Side-chain changes in a minibinder against a Coriobacteriaceae protein

The target was a 4Fe-4S Mo/W bis-MGD-type domain-containing protein from Coriobacteriaceae, possibly a single domain of it. Its site comprised strands, their adjoining loops and a helical stretch.

The target sequence: MADTQALQFHCTTCPSECLLDVVIEKDGDVTRVLSVHGNRCQRGAAFAEQETTCPMRILATTVPVTGGDQPLLPVRTKEAIPRALHMQAMELLRATQAVAPVRMGDVVVPDILDSGVDVVASLDIDCER

The starting minibinder, 74 residues long: MKRKYWLVTINFKKSKQHKQYLFLDEDMDGAVEFVKSPDDPKALLKSKKLAKLVAKIALEKAKDVEIEIEEVER

Computed backbone of the complex, before any changes:
């Protein structure tokens, strides 16, 4: 049977930070948004749907660099990935090292956690001199 | 009136030319990020406890580096 729940949270898509009243329907593992109130723009409704059904976030962190001119390389997922994967992704990235030279956009971890999304370098790092 | 802050720097043991000033991203669980200027507001950590946490996380990640915590006033 489908269950209906009422939730409240703040929208983070704009400076207004509207308090949203969201009603969802859960049918097994499927979640649907039935209504959103309190949003001042359409982006609030889209935010509520994403946050309640499958919140997606860019994951950004740093990894160490071997042989580079700087010790840490900033990396990020090329696209947003499900927030449910972030803890495991962070654990994998804590064990990840890059080798100089690295160029912005280089794939550091392909297809992280079978997400279909690569983790890429956000900065160029040259070899040490 | 000046305030106390803490800078956490990471660099290679042999060179300080490419210092990175570390902080925790507020939106990421335990993600250590950096800026390149000690005057960037993100580099100016508001507690020594936070600076020690940032330094601990960075030390676990990187090898052959020097990590320093410096108290500064701004």
């Amino acid at each position: 049977m489908a269950d209906t729940q009422a939730l409240q949270f703040h929208c983070t898509t704009c400076p207004s930070e509207c308090l949203l009243d969201v009603v969802i329907e859960k049918d097994g593992d499927v979640t649907r948004v039935l209504s959103v109130h309190g949003n001042r723009c359409q982006r609030g409704a889209a935010f509520a749907e994403q946050e309640t059904t499958c919140p997606m976030r860019i994951l950004a962190t740093t990894v160490p660099v071997t042989g580079g001119d700087q010790p840490l390389l900033p990396v990020r997922t090329k696209e947003a990935i499900p927030r449910a994967l972030h803890m495991q992704a962070m654990e994998l990235l804590r064990a990840t090292q890059a080798v100089a030279p690295v160029r912005m956009g280089d794939v550091v971890v392909p297809d992280i956690l079978d997400s279909g999304v690569d983790v890429v370098a956000s900065l160029d790092i040259d070899c040490e001199r | 009136m000046k305030r106390k802050y803490w800078l956490v720097t990471i660099n290679f043991k042999k060179s300080k030319q490419h210092k990175q000033y570390l902080f925790l991203d507020e939106d990421m669980d335990g993600a250590v990020e950096f800026v390149k200027s000690p005057d960037d507001p993100k580099a100016l950590l508001k507690s020594k406890k936070l600076a020690k946490l940032v330094a601990k996380i960075a030390l676990e990640k990187a090898k052959d580096v020097e990590i320093e915590i410096e108290e500064v006033e701004r």

All structures and effects here came from computation, and none from experiment. Each round mutated the template, meaning the best binder so far, and was judged against it.

We began with K61M, in the binder's first helix. The starting design had no reliable placement on the target, so Lys61 had no partners we could name. The mutation was predicted to improve binding greatly, and this variant became the template. Met61 lay against the target's Pro64 and Arg94. A lysine there would probably be repelled by the arginine, whereas methionine offers a flexible, uncharged surface.

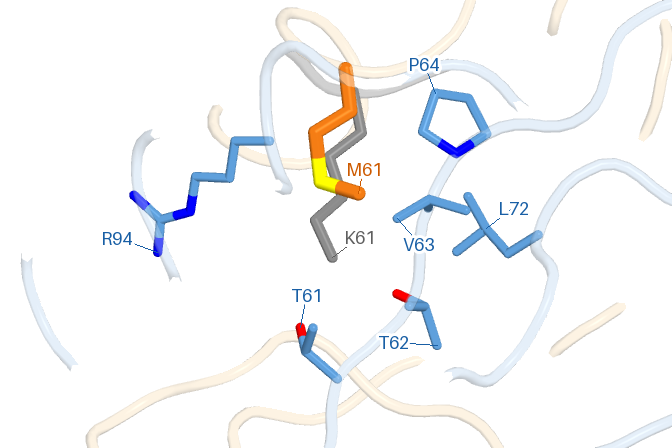
K61M near target Thr61, Thr62, Pro64, Leu72 and Arg94, with the old side chain gray, the new one orange and target residues blue. Here and below, any dashes link polar atoms that lie close in one sampled model; the discussion ignores those that don't recur across predictions.

Round two, D29L, changed a loop aspartate that formed a salt bridge with target Arg83 and touched Met87. It was predicted to impair binding severely and was dropped. The variant could no longer be placed with confidence, plausibly because leucine cannot pair with the arginine's charge.

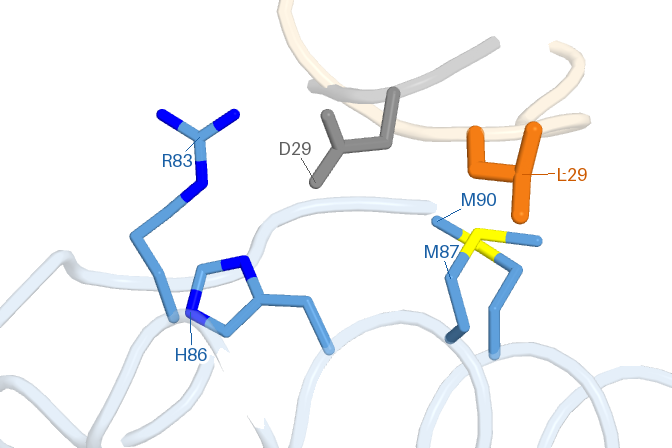
D29L laid onto the earlier pose, near target Arg83, His86, Met87 and Met90.

Next door, M28D replaced a methionine resting on the target's Leu59 and Ala60. Predicted binding was about the same, and the template kept methionine. Asp28 still touched Leu59 and added a salt bridge to Arg83 and a hydrogen bond to His86. Binder Val32 gained backbone pairing with target Thr62, but the binder's helix lost some contact with Pro64 and Arg94. These gains and losses may have cancelled.

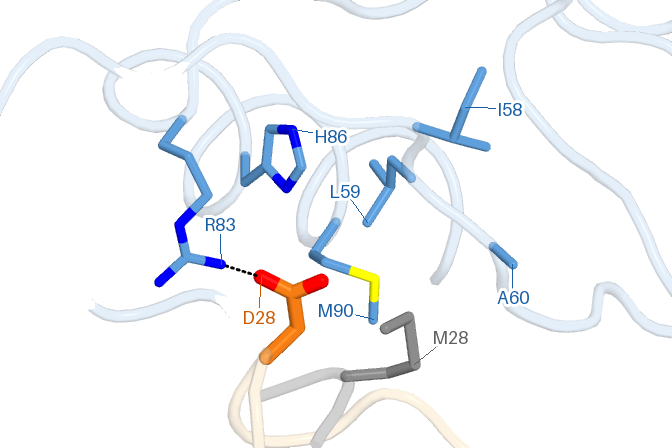
M28D among target Leu59, Ala60, Arg83 and His86.

In round four, K63S shortened a loop lysine that only grazed target Gln97. This was predicted to impair binding, so lysine stayed. Serine made no lasting contact, though losing so faint a touch hardly explains the result.

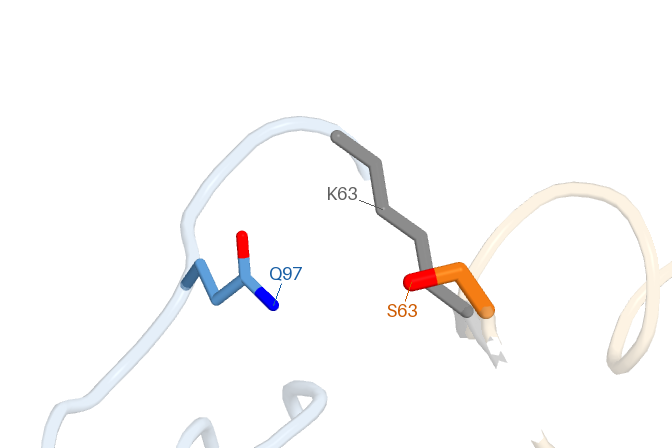
K63S beside target Gln97.

Then came Q20V, in the second strand. The binder's Gln20 hydrogen-bonded to target Gln70 and the backbone of Leu72, while lying against Pro71 and Leu72. The prediction was impaired binding, and the variant was set aside. Valine held none of these contacts, presumably because it is too short and has no amide to bond with.

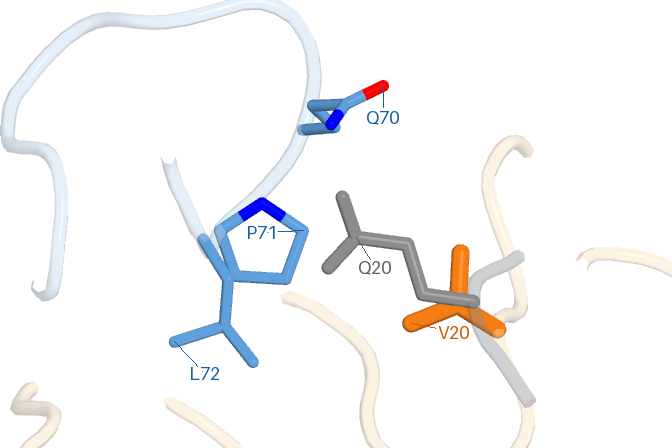
Q20V with target Gln70, Pro71 and Leu72.

Round six tried E33D, at a third-strand glutamate that just brushed the target's Ala60 and Thr62. It was predicted to impair binding sharply and was not kept. No dependable pose remained, although the charge was unchanged. The contacts do not account for this; aspartate's poorer fit to strands is one possibility.

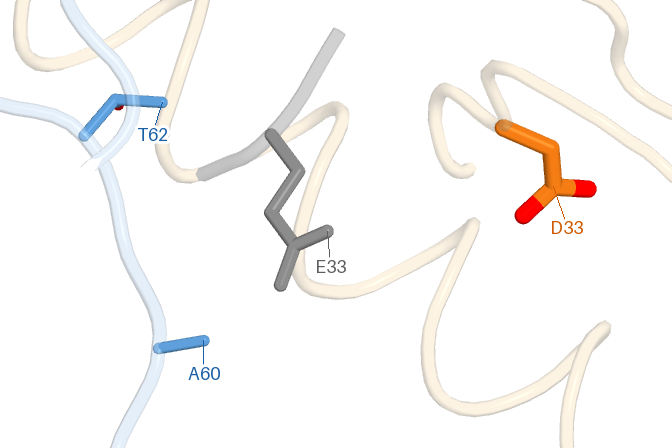
E33D superimposed on the earlier pose, near target Ala60 and Thr62.

On either side of that glutamate came V32I + F34I. The backbone of binder Val32 hydrogen-bonded to target Thr62, and Phe34 nestled against Thr62, Leu72 and Pro74. Together, the mutations were predicted to impair binding, and neither was retained. Ile32 made backbone hydrogen bonds with target Thr61 and Thr62, but Ile34 missed Pro74. Despite gains elsewhere, binder Met28 also left Leu59 and Ala60. Losing the ring's reach may have mattered, but the two effects cannot be separated.

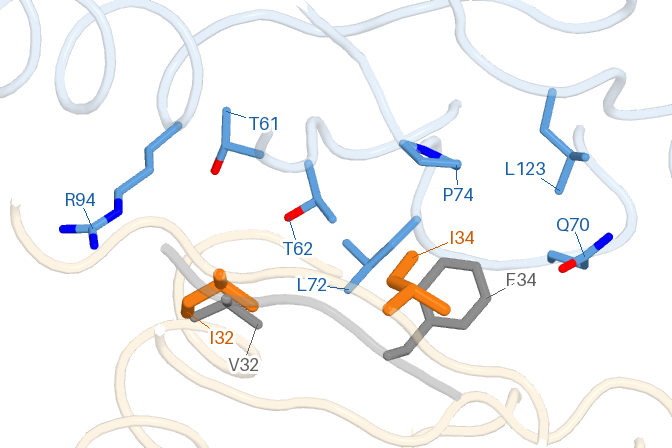
V32I + F34I with target Thr61, Thr62, Leu72 and Pro74.

Round eight was V65I, in the fourth strand, where the binder's valine lightly touched target Pro71. It was predicted to improve binding and joined the template. Isoleucine still only skimmed the proline, so the contacts offer no clear reason. Its extra carbon may have filled space within the binder.

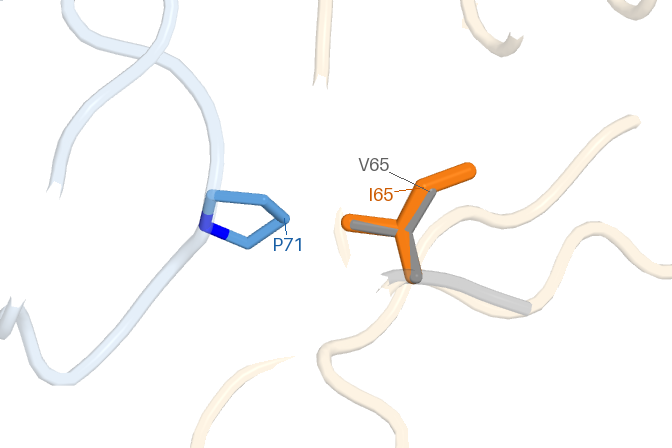
V65I next to target Pro71.

H18Q + Q20W followed. The binder's loop residue His18 leaned on target Asp69 and Gln70, while Gln20 made its hydrogen bonds to Gln70 and Leu72. The pair was predicted to impair binding heavily and was discarded. The model found no convincing placement. Tryptophan may have been too bulky for glutamine's niche, though the histidine's loss could also have contributed.

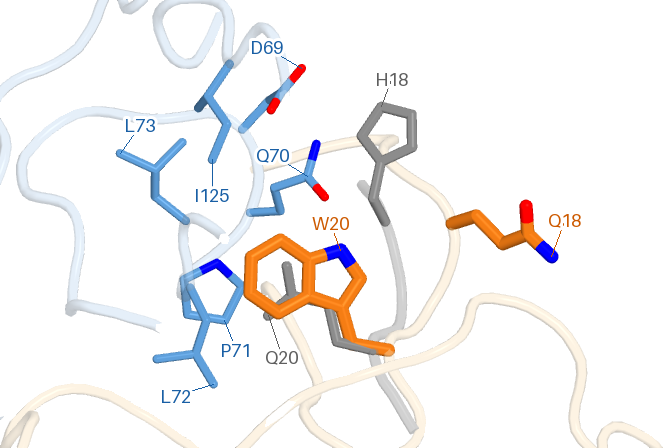
H18Q + Q20W laid onto the earlier pose, by target Asp69, Gln70, Pro71 and Leu72.

Round ten, H18T + M28I, changed that same histidine along with the methionine on target Leu59 and Ala60. Binding was predicted to be greatly impaired, and the template stood. The pose became uncertain. Both new side chains branch close to the backbone, which might suit these loops poorly.

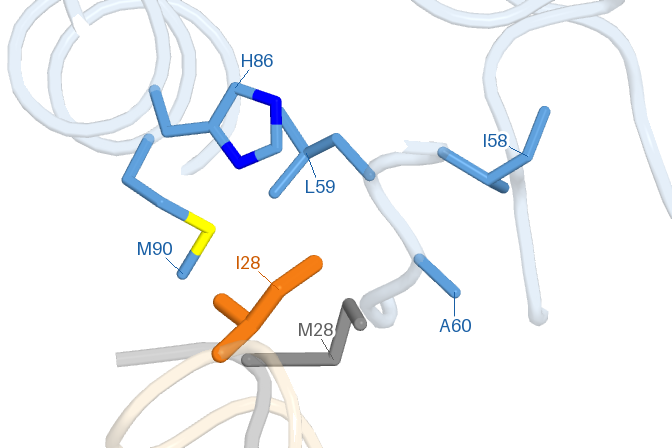
M28I near target Ile58, Leu59, Ala60 and His86.

With A31L + M61W, two binder residues grew larger. Ala31 had touched the target's Thr61 and Met90, and Met61 its Arg94. This was predicted to impair binding severely and went no further. With no trustworthy pose to inspect, crowding at either position is only a guess.

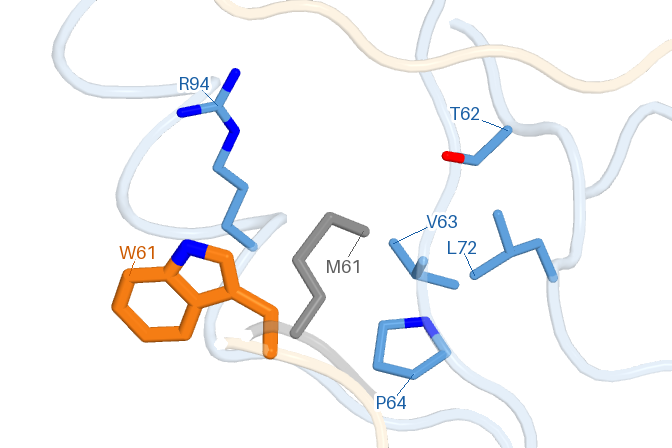
M61W overlaid on the earlier pose, near target Thr62, Pro64, Leu72 and Arg94.

Round twelve, D29P, returned to the aspartate that paired with target Arg83 and touched Met87. Proline was predicted to impair binding greatly and was rejected. As with leucine, the binder had no settled placement. Both replacements removed the negative charge, suggesting that the salt bridge mattered, although proline could also have distorted the loop.

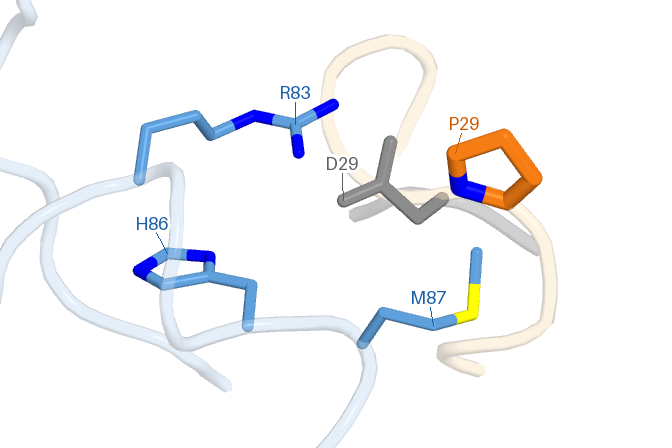
D29P with target Arg83, His86 and Met87.

Next was N11V + V32L. In the binder's first strand, Asn11 grazed target Pro71, while Val32 bonded through its backbone to Thr62. The combination was predicted to improve binding, and both mutations entered the template. Val11 remained marginal to the interface, whereas the Leu32 backbone bonded to target Thr61 and Thr62, pairing with the latter's backbone. Binder Phe12 gained contact with Asp69 and Ile65 with Pro71, while binder Ile10, Gln17 and Ala31 lost contact with Leu72, Asp69 and Met90, respectively. Better strand pairing or valine's liking for strands may have helped, but neither mutation was tested alone.

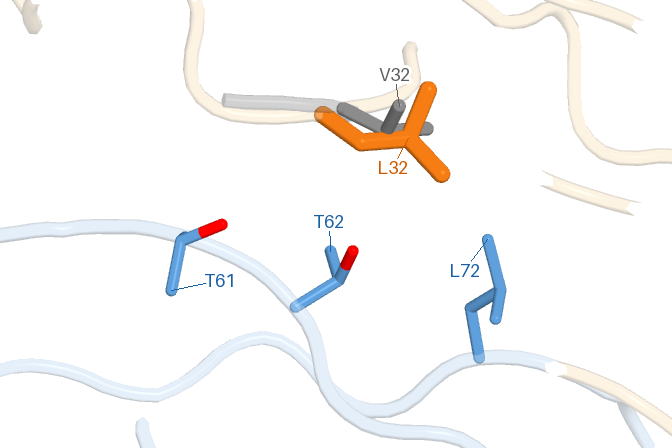
V32L beside target Thr61, Thr62 and Leu72.

Round fourteen, H18Y + M28W, put larger aromatics in place of the histidine on target Asp69 and Gln70 and the methionine on Leu59 and Ala60. It was predicted to impair binding strongly, leaving the template unchanged. Tyr18 kept only Asp69, while Trp28 extended its contacts to Ile58. The added surface apparently did not make up for whatever was disturbed.

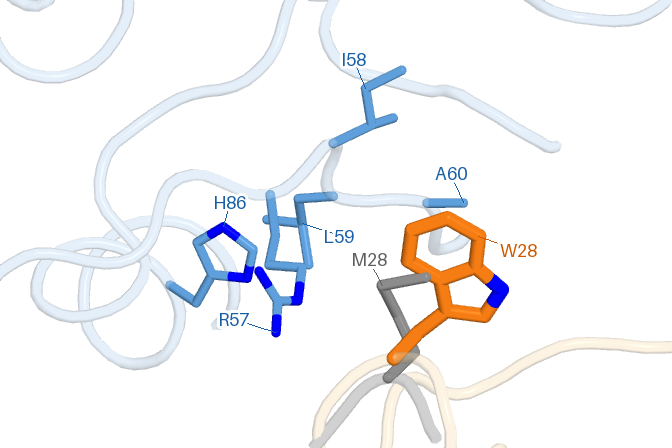
M28W among target Arg57, Ile58, Leu59, Ala60 and His86.

F34Y then added a hydroxyl to the ring seated on the target's Thr62, Leu72 and Pro74. Predicted binding was drastically impaired, so phenylalanine remained. No reliable complex emerged. This largely nonpolar spot may offer a hydroxyl neither room nor a bonding partner.

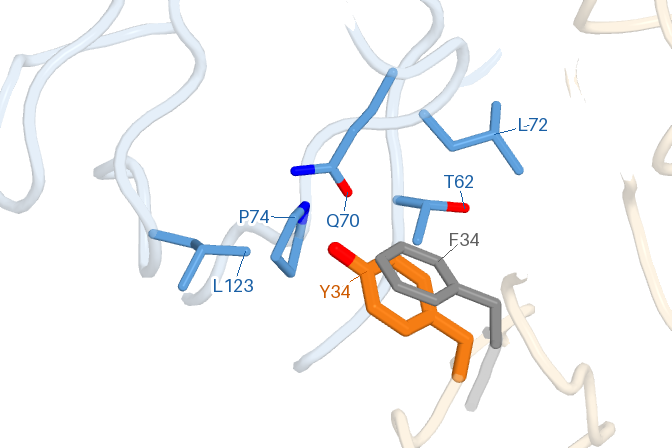
F34Y laid onto the earlier pose, near target Thr62, Leu72, Pro74 and Leu123.

In round sixteen, H18R + A62G changed the histidine on target Asp69 and Gln70 and a binder loop alanine that brushed Pro64. These were predicted to impair binding greatly and were dropped. Arg18 scarcely reached its neighbours, despite a charge opposite to Asp69. Gly62 still brushed Pro64, and binder Ile65 lost its hold on Pro71. A poorer fit for arginine or a looser loop with glycine could be responsible.

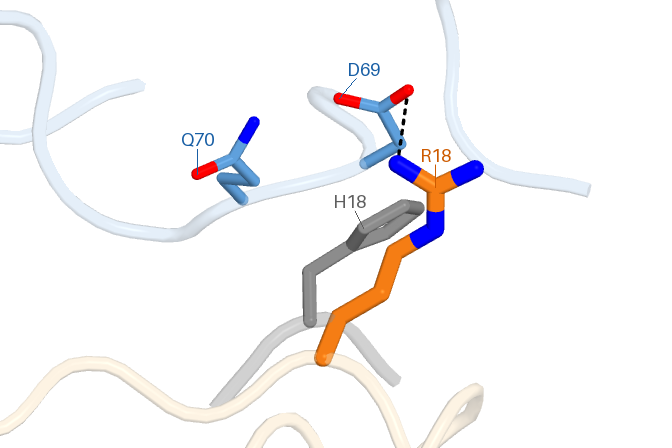
H18R with target Asp69 and Gln70.

L22F + K36V altered two peripheral binder residues: Leu22, in the second strand, faintly touched target Leu72, and Lys36, in a loop, did the same with Gln70. The pair was predicted to impair binding severely and was not adopted. Phe22 settled on Leu72, while Val36 made no stable contact. New contacts appeared elsewhere, but binder His18 left Asp69 and Gln70, and Gln20 left Pro71. The local gain may have cost the fit along that target loop.

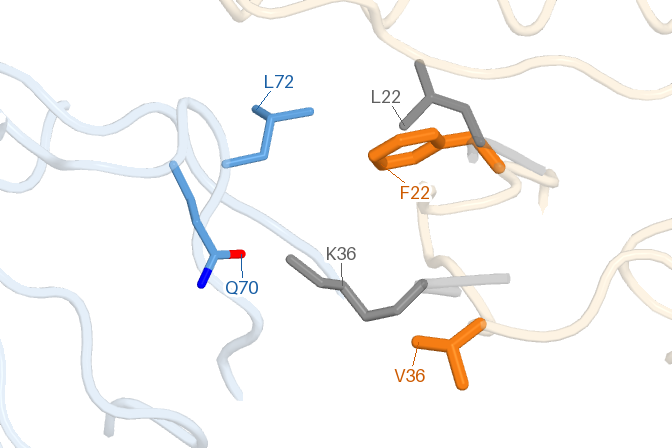
L22F + K36V near target Gln70 and Leu72.

Round eighteen, H18G + I57Q, removed the side chain on target Asp69 and Gln70 and replaced a helix isoleucine that rested on Arg94. Binding was predicted to be greatly impaired, and the template was kept. Neither new residue held a contact. Binder Ser15 gained backbone pairing with target Asp69, among other additions, but Gln20 lost its bond to Gln70, and Ile10 and Phe12 came off Pro71 and Asp69, respectively. Probably two parts of the interface loosened at once.

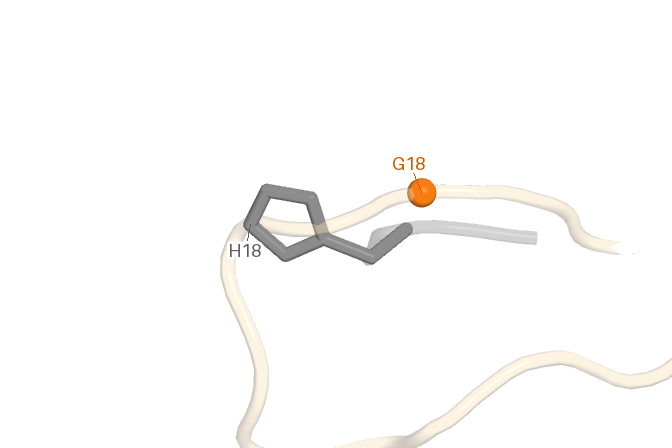
H18G with the old binder laid onto the new pose and no target residue close enough to draw.

The best design was therefore the template from round thirteen, carrying N11V + V32L + K61M + V65I. It had a confidently modelled interface and was predicted to bind far better than the start.

Its sequence: MKRKYWLVTIVFKKSKQHKQYLFLDEDMDGALEFVKSPDDPKALLKSKKLAKLVAKIALEMAKDIEIEIEEVER

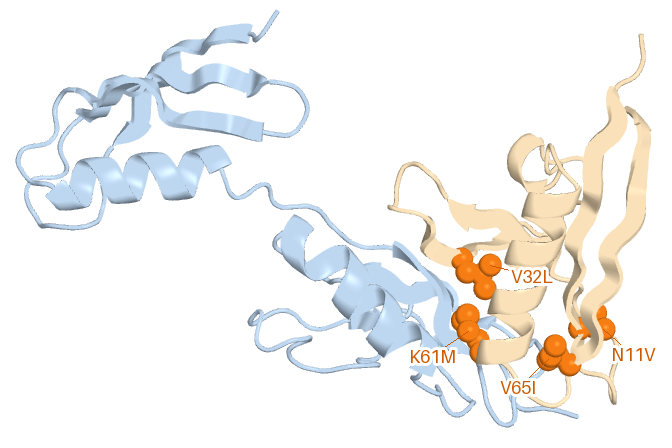
The final complex, with the target pale blue, the binder pale orange and side chains that differ from the start as orange spheres.

So what did this target want from a binder? At the centre, the predictions favored a strand hydrogen-bonded through its backbone to target Thr61 and Thr62, with Ala31, Leu32, Glu33 and Phe34 in the best design. Aspartate at 33 and tyrosine at 34 were each strongly disfavored, however conservative they looked. The target's arginines called for different partners: the binder's acidic Asp29 for Arg83, and its nonpolar Ile57 and Met61 for Arg94, with methionine far preferred to lysine.

Along the target's Asp69 to Leu72, the predictions favored the reach and amide of binder Gln20, with nonpolar Ile10, Phe12 and Ile65 around Pro71. Binder His18 seemed worth keeping, since every variant without it fared much worse, though each carried a second mutation. Binder position 28 accepted methionine or aspartate, and position 63 preferred lysine to serine. Overall, the predictions argued against trading the polar anchors at 20 and 29 for nonpolar side chains, and no variant that introduced a larger aromatic ring came out ahead.